# Nanobody design against a ubiquinone-binding protein

The target is a ubiquinone-binding protein from Fastidiosibacteraceae.

Target sequence: MTTIHRTALVEYSAKEMYDLVNDIDKYPQFLPMCQAVEVHMHTETEAEATLKIAKGGVKIDFGTHNDMIPNKEIKIRLIKGPFKRLLGVWHFIPLNDKACKVTLDLEFEFSSKVMALALGVVFNTLANTMLDAFCKRAKTVYGAEAV

Starting nanobody, numbered sequentially along the chain: EVQLVESGGGVVQPGGSLRLSCAASGFTISDHIMYWYRQAAGIERELIASIIDEGLTAYVDSVKGRFTISRDNSENTMYLQMNSLRAEDTGLYYCAKLNYVTISSPEDLGDGNIVWGQGTLVTVSS

The two are predicted to dock like this:
Amino acid sequence: MTTIHRTALVEYSAKEMYDLVNDIDKYPQFLPMCQAVEVHMHTETEAEATLKIAKGGVKIDFGTHNDMIPNKEIKIRLIKGPFKRLLGVWHFIPLNDKACKVTLDLEFEFSSKVMALALGVVFNTLANTMLDAFCKRAKTVYGAEAV
Amino acid sequence: EVQLVESGGGVVQPGGSLRLSCAASGFTISDHIMYWYRQAAGIERELIASIIDEGLTAYVDSVKGRFTISRDNSENTMYLQMNSLRAEDTGLYYCAKLNYVTISSPEDLGDGNIVWGQGTLVTVSS
Repeated sequence: MTTIHRTALVEYSAKEMYDLVNDIDKYPQFLPMCQAVEVHMHTETEAEATLKIAKGGVKIDFGTHNDMIPNKEIKIRLIKGPFKRLLGVWHFIPLNDKACKVTLDLEFEFSSKVMALALGVVFNTLANTMLDAFCKRAKTVYGAEAV
Repeated sequence: EVQLVESGGGVVQPGGSLRLSCAASGFTISDHIMYWYRQAAGIERELIASIIDEGLTAYVDSVKGRFTISRDNSENTMYLQMNSLRAEDTGLYYCAKLNYVTISSPEDLGDGNIVWGQGTLVTVSS
């Protein structure tokens, strides 16, 4: 069982950061190791997608179901992949109209010790850098100042 | 042609050290996750260490703290520094990379998806 807790204080609203994380189709543009995404369903409160992660000649496909509370929370559970379990929660907590606290909590366990050794470096790298990637993306999408 | 060539094996006393090398050709080592396996007589190959670019590494419990995987991308070479060697570390040591493959189950890590070197023998004996 691996647990990851990441927190960022950002000068973007909770809605702005929620929208970035919820815009799953855009992940391949900026999320490290994300080669492609297939979005199967996406409503205001639910989404299903397959994320295709690739690094170093290794590909991991995993499918997730997201349950969302708009602008506040995204809960992630595993549908398929090389995991015995995977659960995640994003929280977007307003500090004011232009700033928020973003948290990511992940729990996961690979289906075997061999899978953990073979794939753990790839997935642990993604999991530990994911929030930072969204923070950098926010600067690209929202933070462009006039020259 | 993709090729992996191990070297640095030998005979060493318990508690001793060896450094194994894996010279890669036909591909750029920094583009791949690289692996070390070992095989003792009469048992199947065991995955013992992995490395991704930027020095991120993983180890099986039996070697953690004693072995260090590393690589030199400018020399296209991977290394395994083995310290505090024990009799149970005796075996044939292989470097490996995976062919481009989607991994969803342990069966996907079968021999047909792995490019191997020829191996280098490590003998730990008093």

Every structure and binding outcome here comes from computation, not measurement.

## Step 1: P106Q

P106Q is predicted to leave the complex about as stable as before. In CDR3, Pro106 only grazes target Met115, whereas glutamine rests against it and hydrogen-bonds to target Ser112. The added contacts bring no clear benefit, so the starting design remains the parent sequence.

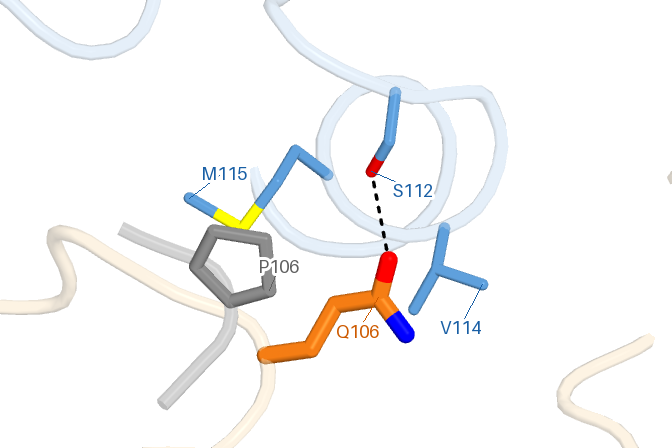
P106Q beside target Ser112, Val114 and Met115, with the old side chain gray, the new one orange and the target blue. Only one of the repeated predictions is pictured each time, with dashes for its possible hydrogen bonds; some don't hold up in repeat predictions, and the text doesn't count them.

## Step 2: Y59F and N99D

Together, Y59F and N99D are predicted to stabilize the complex, and both are kept. Before and after, position 59 in CDR2 merely brushes target Leu117, as position 99 in CDR3 does target Gly57. The benefit may be indirect: binder Asp61 gains a salt bridge to target Lys113, and binder Tyr100 a backbone hydrogen bond to Gly57.

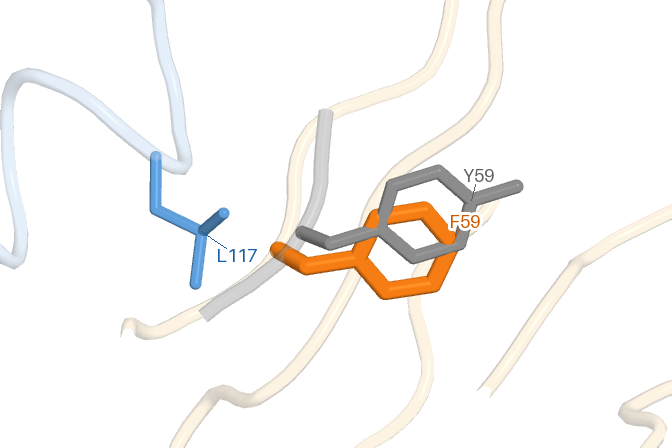
Y59F beside target Leu117.

## Step 3: D53W and F59A

With D53W and F59A, the nanobody is expected to be a weaker binder, and the pair is dropped. These CDR2 mutations remove an acid paired with target Lys55 and a ring near target Leu117. Tryptophan may be too bulky here, but no reliable pose is available to check this.

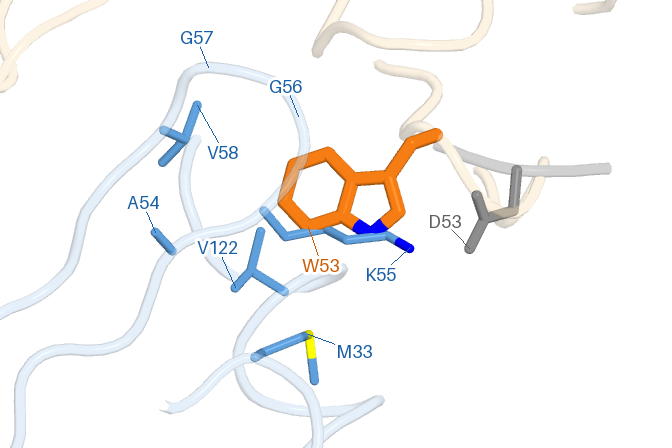
D53W overlaid on the parent pose, near target Lys55, Gly56 and Val58.

## Step 4: F59Y and Y100D

F59Y with Y100D makes little difference to predicted binding, so the parent sequence stands. Position 59 stays marginal, while Asp100 loses tyrosine's packing against target Gly57 and Lys59 and its backbone bond to Gly57. Other contacts go too, including the salt bridge to target Lys113. New backbone bonds from binder Ile103 and Ser104 to target Asp61 and Gly81 may compensate.

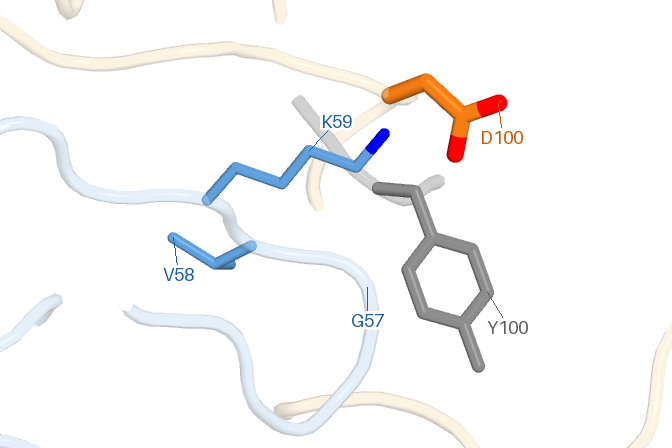
Y100D beside target Gly57, Val58 and Lys59.

## Step 5: I33H and Y35L

The CDR1 pair I33H and Y35L is predicted to destabilize the complex severely and is discarded. In the parent, Ile33 lies against target Gly56, Val58 and Val122, and Tyr35 hydrogen-bonds to the backbone of target Ala118. The variant cannot be placed confidently. Polar histidine plausibly suits the valines poorly, and leucine has no hydroxyl to offer Ala118.

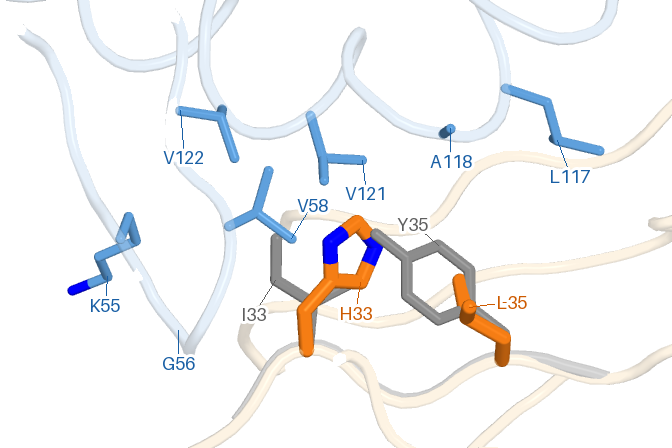
I33H and Y35L overlaid on the parent pose, near target Gly56, Val58, Ala118 and Val122.

## Step 6: D53N and P106E

D53N plus P106E is expected to give a stronger binder, which becomes the parent sequence. Glu106 keeps proline's contact with target Met115, adds target Val114 and hydrogen-bonds to target Ser112. An acid may suit this spot because the start of a helix carries partial positive charge. Asn53 gives up the salt bridge to target Lys55, while binder Leu56 reaches target Val121. Neither mutation can be credited alone.

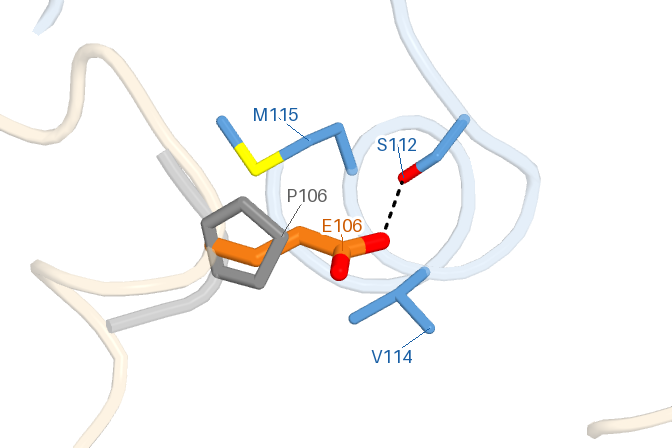
P106E beside target Ser112, Val114 and Met115.

## Step 7: H32Y and I52A

H32Y and I52A are jointly predicted to stabilize the complex and are carried forward. In CDR1, Tyr32 covers target Gly56 and Gly57, where histidine met only Gly56. In CDR2, Ala52 keeps target Val121 but lets go of target Lys55. Binder Val101 gains a backbone bond to Gly57, and binder Leu56 leaves Val121. The pair may let the target's glycine loop settle more closely.

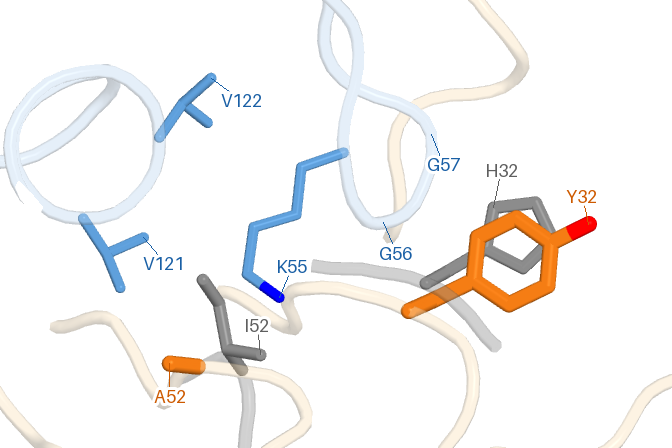
I52A and H32Y among target Lys55, Gly56, Gly57 and Val121.

## Step 8: E106N

A much weaker binder is expected from E106N, so Glu106 stays. No dependable pose emerges. Shorter, uncharged asparagine may fail to reach target Ser112 or cover target Val114 and Met115. That is only a partial explanation, since proline was tolerated without the hydrogen bond.

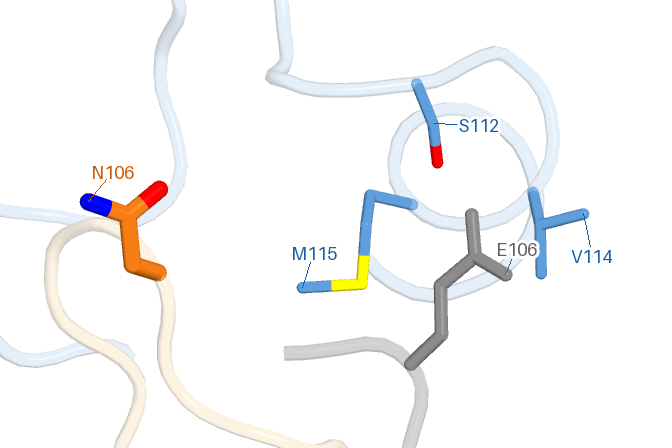
E106N overlaid on the parent pose, near target Ser112, Val114 and Met115.

## Step 9: A52V and N53R

Combining A52V with N53R is predicted to destabilize the complex, and neither is retained. Valine touches target Val121 as alanine did, and Arg53 finds no steady partner. Binder Leu56 regains Val121, but binder Glu54 loses its salt bridge to target Lys55, perhaps disturbed by the new positive charge next door.

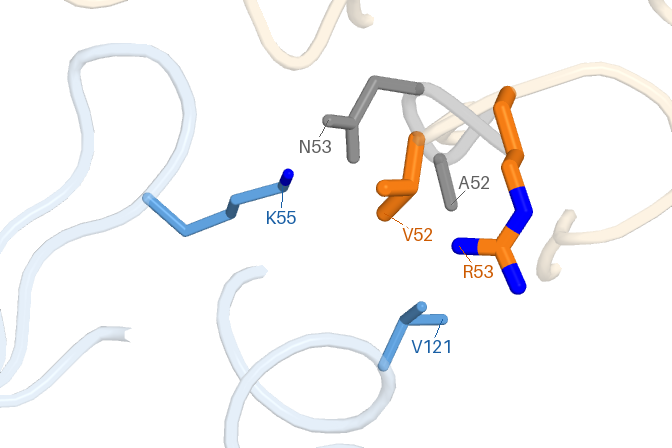
A52V and N53R beside target Lys55 and Val121.

## Step 10: Y32N and S105M

The variant carrying Y32N and S105M is expected to be a far weaker binder and is set aside. Asn32 scarcely reaches the glycines that tyrosine covered. In CDR3, position 105 trades a faint contact with target Met115 for packing against target Phe83 and Lys84. Binder Tyr100 and Val101 both lose backbone bonds to target Gly57, suggesting that CDR3 shifts at a cost the new packing cannot repay.

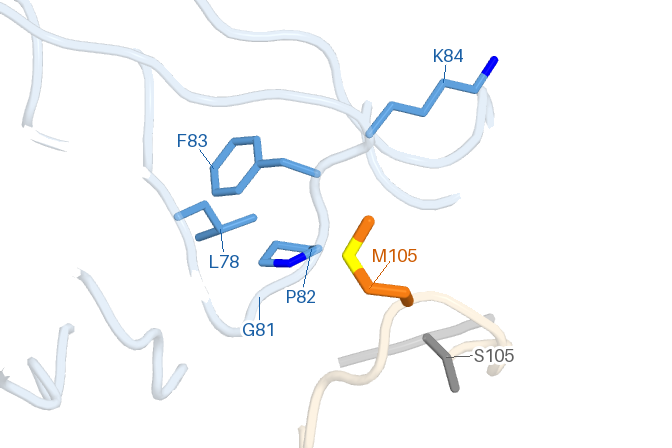
S105M near target Phe83 and Lys84, with the parent overlaid on the new pose.

## Step 11: D31T

Predicted stability is essentially unchanged by D31T, which is not adopted. Both side chains sit at the rim of the interface in CDR1, only skimming target Gly56.

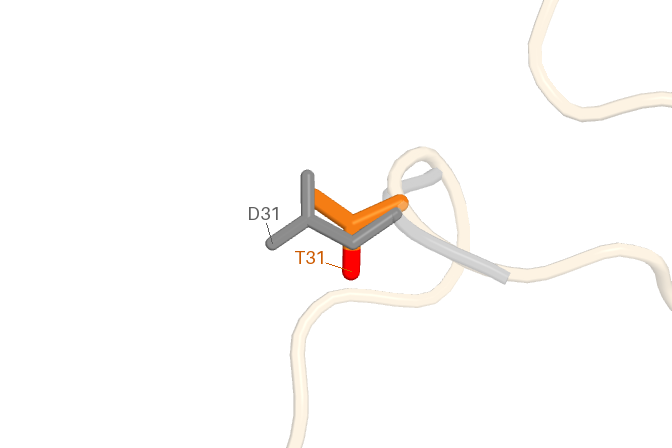
D31T, with no target residue close enough to draw.

## Step 12: E54N and I103D

E54N and I103D are predicted to destabilize the complex greatly, leaving the parent sequence in place. In the parent, Glu54 pairs with target Lys55, while Ile103 nestles against target Met115 and Leu119 and shares a backbone bond with target Lys59. The variant has no trustworthy pose. Losing a salt bridge and pushing a charge into a hydrophobic patch could both contribute.

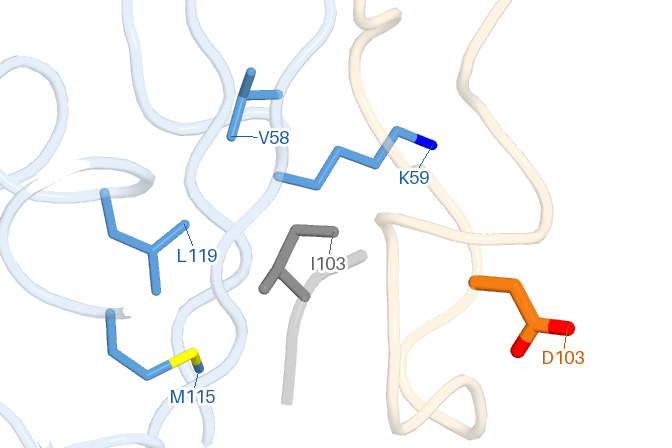
I103D overlaid on the parent pose, near target Lys59, Met115 and Leu119.

## Step 13: Y32H and I103E

Y32H with I103E is expected to make a much weaker binder and is rejected. The model cannot settle on a pose. Histidine at 32 was compatible with the target's glycine loop in earlier parents, so suspicion falls mainly on placing an acid against target Met115 and Leu119.

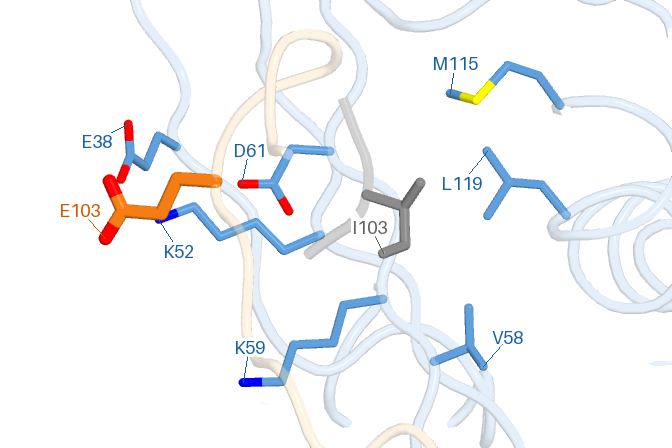
I103E overlaid on the parent pose, near target Lys59, Met115 and Leu119.

## Step 14: D31N

D31N is expected to bind about as well as the parent, and Asp31 remains. Asparagine, like aspartate, hardly meets target Gly56, so the charge here appears unimportant.

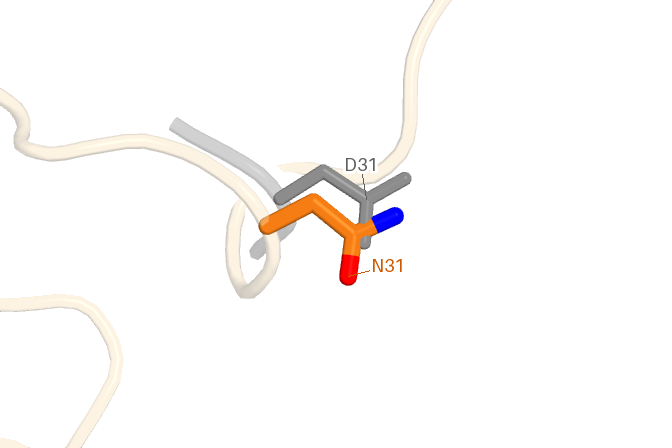
D31N, with no target residue within drawing range.

## Step 15: N53E

On its own, N53E is predicted to stabilize the complex, and it joins the parent sequence. Asn53 only grazed target Lys55. Glutamate forms a salt bridge with it, lies along Lys55 and target Gly56, and hydrogen-bonds to the Gly56 backbone. It probably combines the original aspartate's charge with more useful reach.

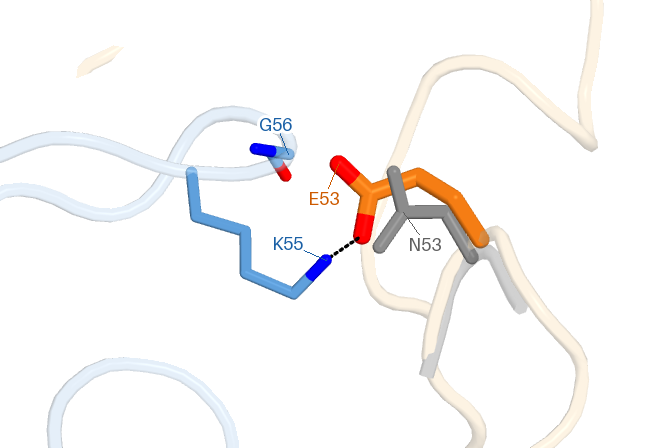
N53E beside target Lys55 and Gly56.

## Step 16: L109F

L109F is expected to yield a far weaker binder, so leucine is retained. In CDR3, Leu109 contacts target Ala118, and phenylalanine extends this to target Val114 and Met115. However, binder Glu53 loses its salt bridge to target Lys55 and its hydrogen bond to target Gly56. The larger ring may tilt the nanobody away from them.

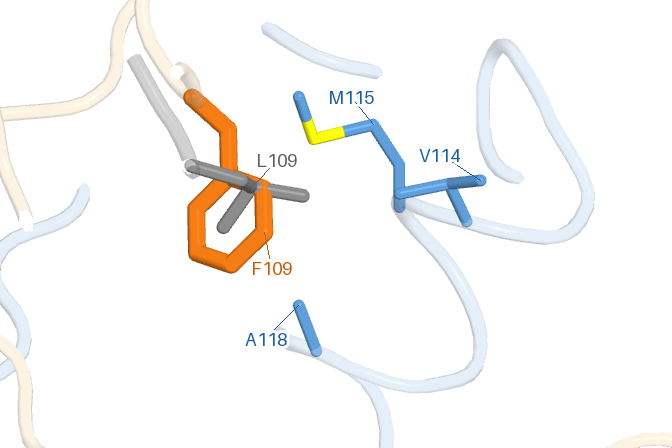
L109F beside target Val114, Met115 and Ala118.

## Step 17: I33F and A58N

I33F and A58N together are predicted to destabilize the complex sharply and are not kept. Phe33 preserves isoleucine's contacts and adds target Val122, while position 58 in CDR2 stays peripheral, near target Leu117. Binder Tyr32 and Glu53 both lose their hold on target Gly56, possibly because the ring crowds that loop.

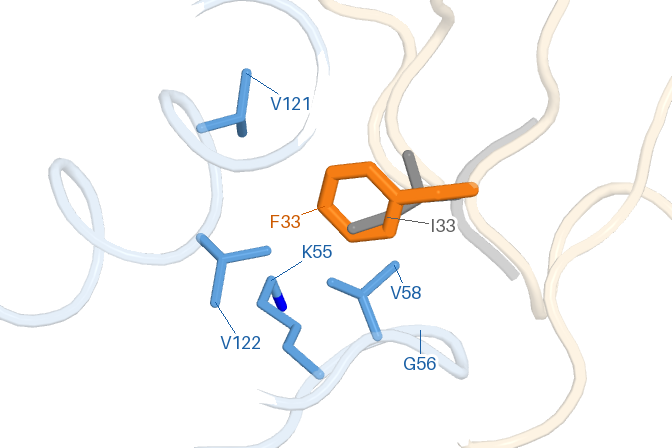
I33F among target Lys55, Gly56, Val58, Val121 and Val122.

## The resulting design

The best design carries H32Y, I52A, D53E, Y59F, N99D and P106E, and is expected to be a much stronger binder than the starting nanobody.

Final sequence: EVQLVESGGGVVQPGGSLRLSCAASGFTISDYIMYWYRQAAGIERELIASIAEEGLTAFVDSVKGRFTISRDNSENTMYLQMNSLRAEDTGLYYCAKLDYVTISSEEDLGDGNIVWGQGTLVTVSS

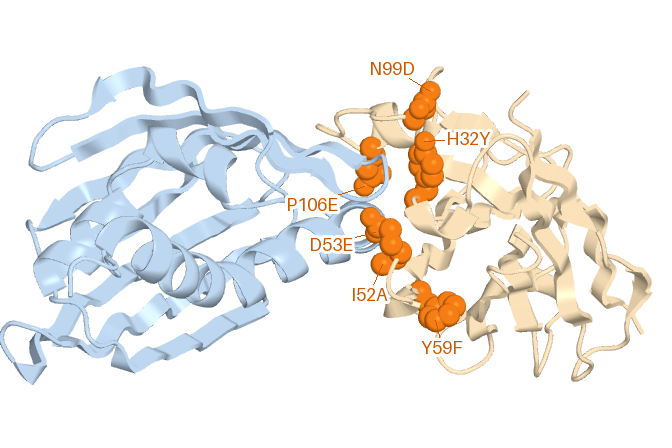
The whole final complex, with the target pale blue, the binder pale orange and the side chains that differ from the start as orange spheres.

## What this target wants

The predictions favor a binder that holds two target surfaces at once. Along the target's Lys55 to Lys59 segment, they favor an aromatic binder residue at 32 over the glycines, glutamates at 53 and 54 beside Lys55, and backbone pairing from binder Tyr100, Val101 and Ile103.

On the target's helical surface from Lys113 to Val121, they favor aliphatic side chains of modest size: binder Ile33, Leu47, Ala52, Ile103 and Leu109. Binder Tyr35 and Ser50 hydrogen-bond to the backbone there, binder Asp61 pairs with Lys113, and binder Glu106 reaches target Ser112.

The predictions disfavor asparagine at binder position 106 and phenylalanine at 109. Paired mutations also cast doubt on acids at 103, rings at 33, leucine at 35, asparagine at 32, and tryptophan or arginine at 53, whereas position 31 appears tolerant. Extra packing is not favored when it loosens the grip on target Lys55, Gly56 and Gly57.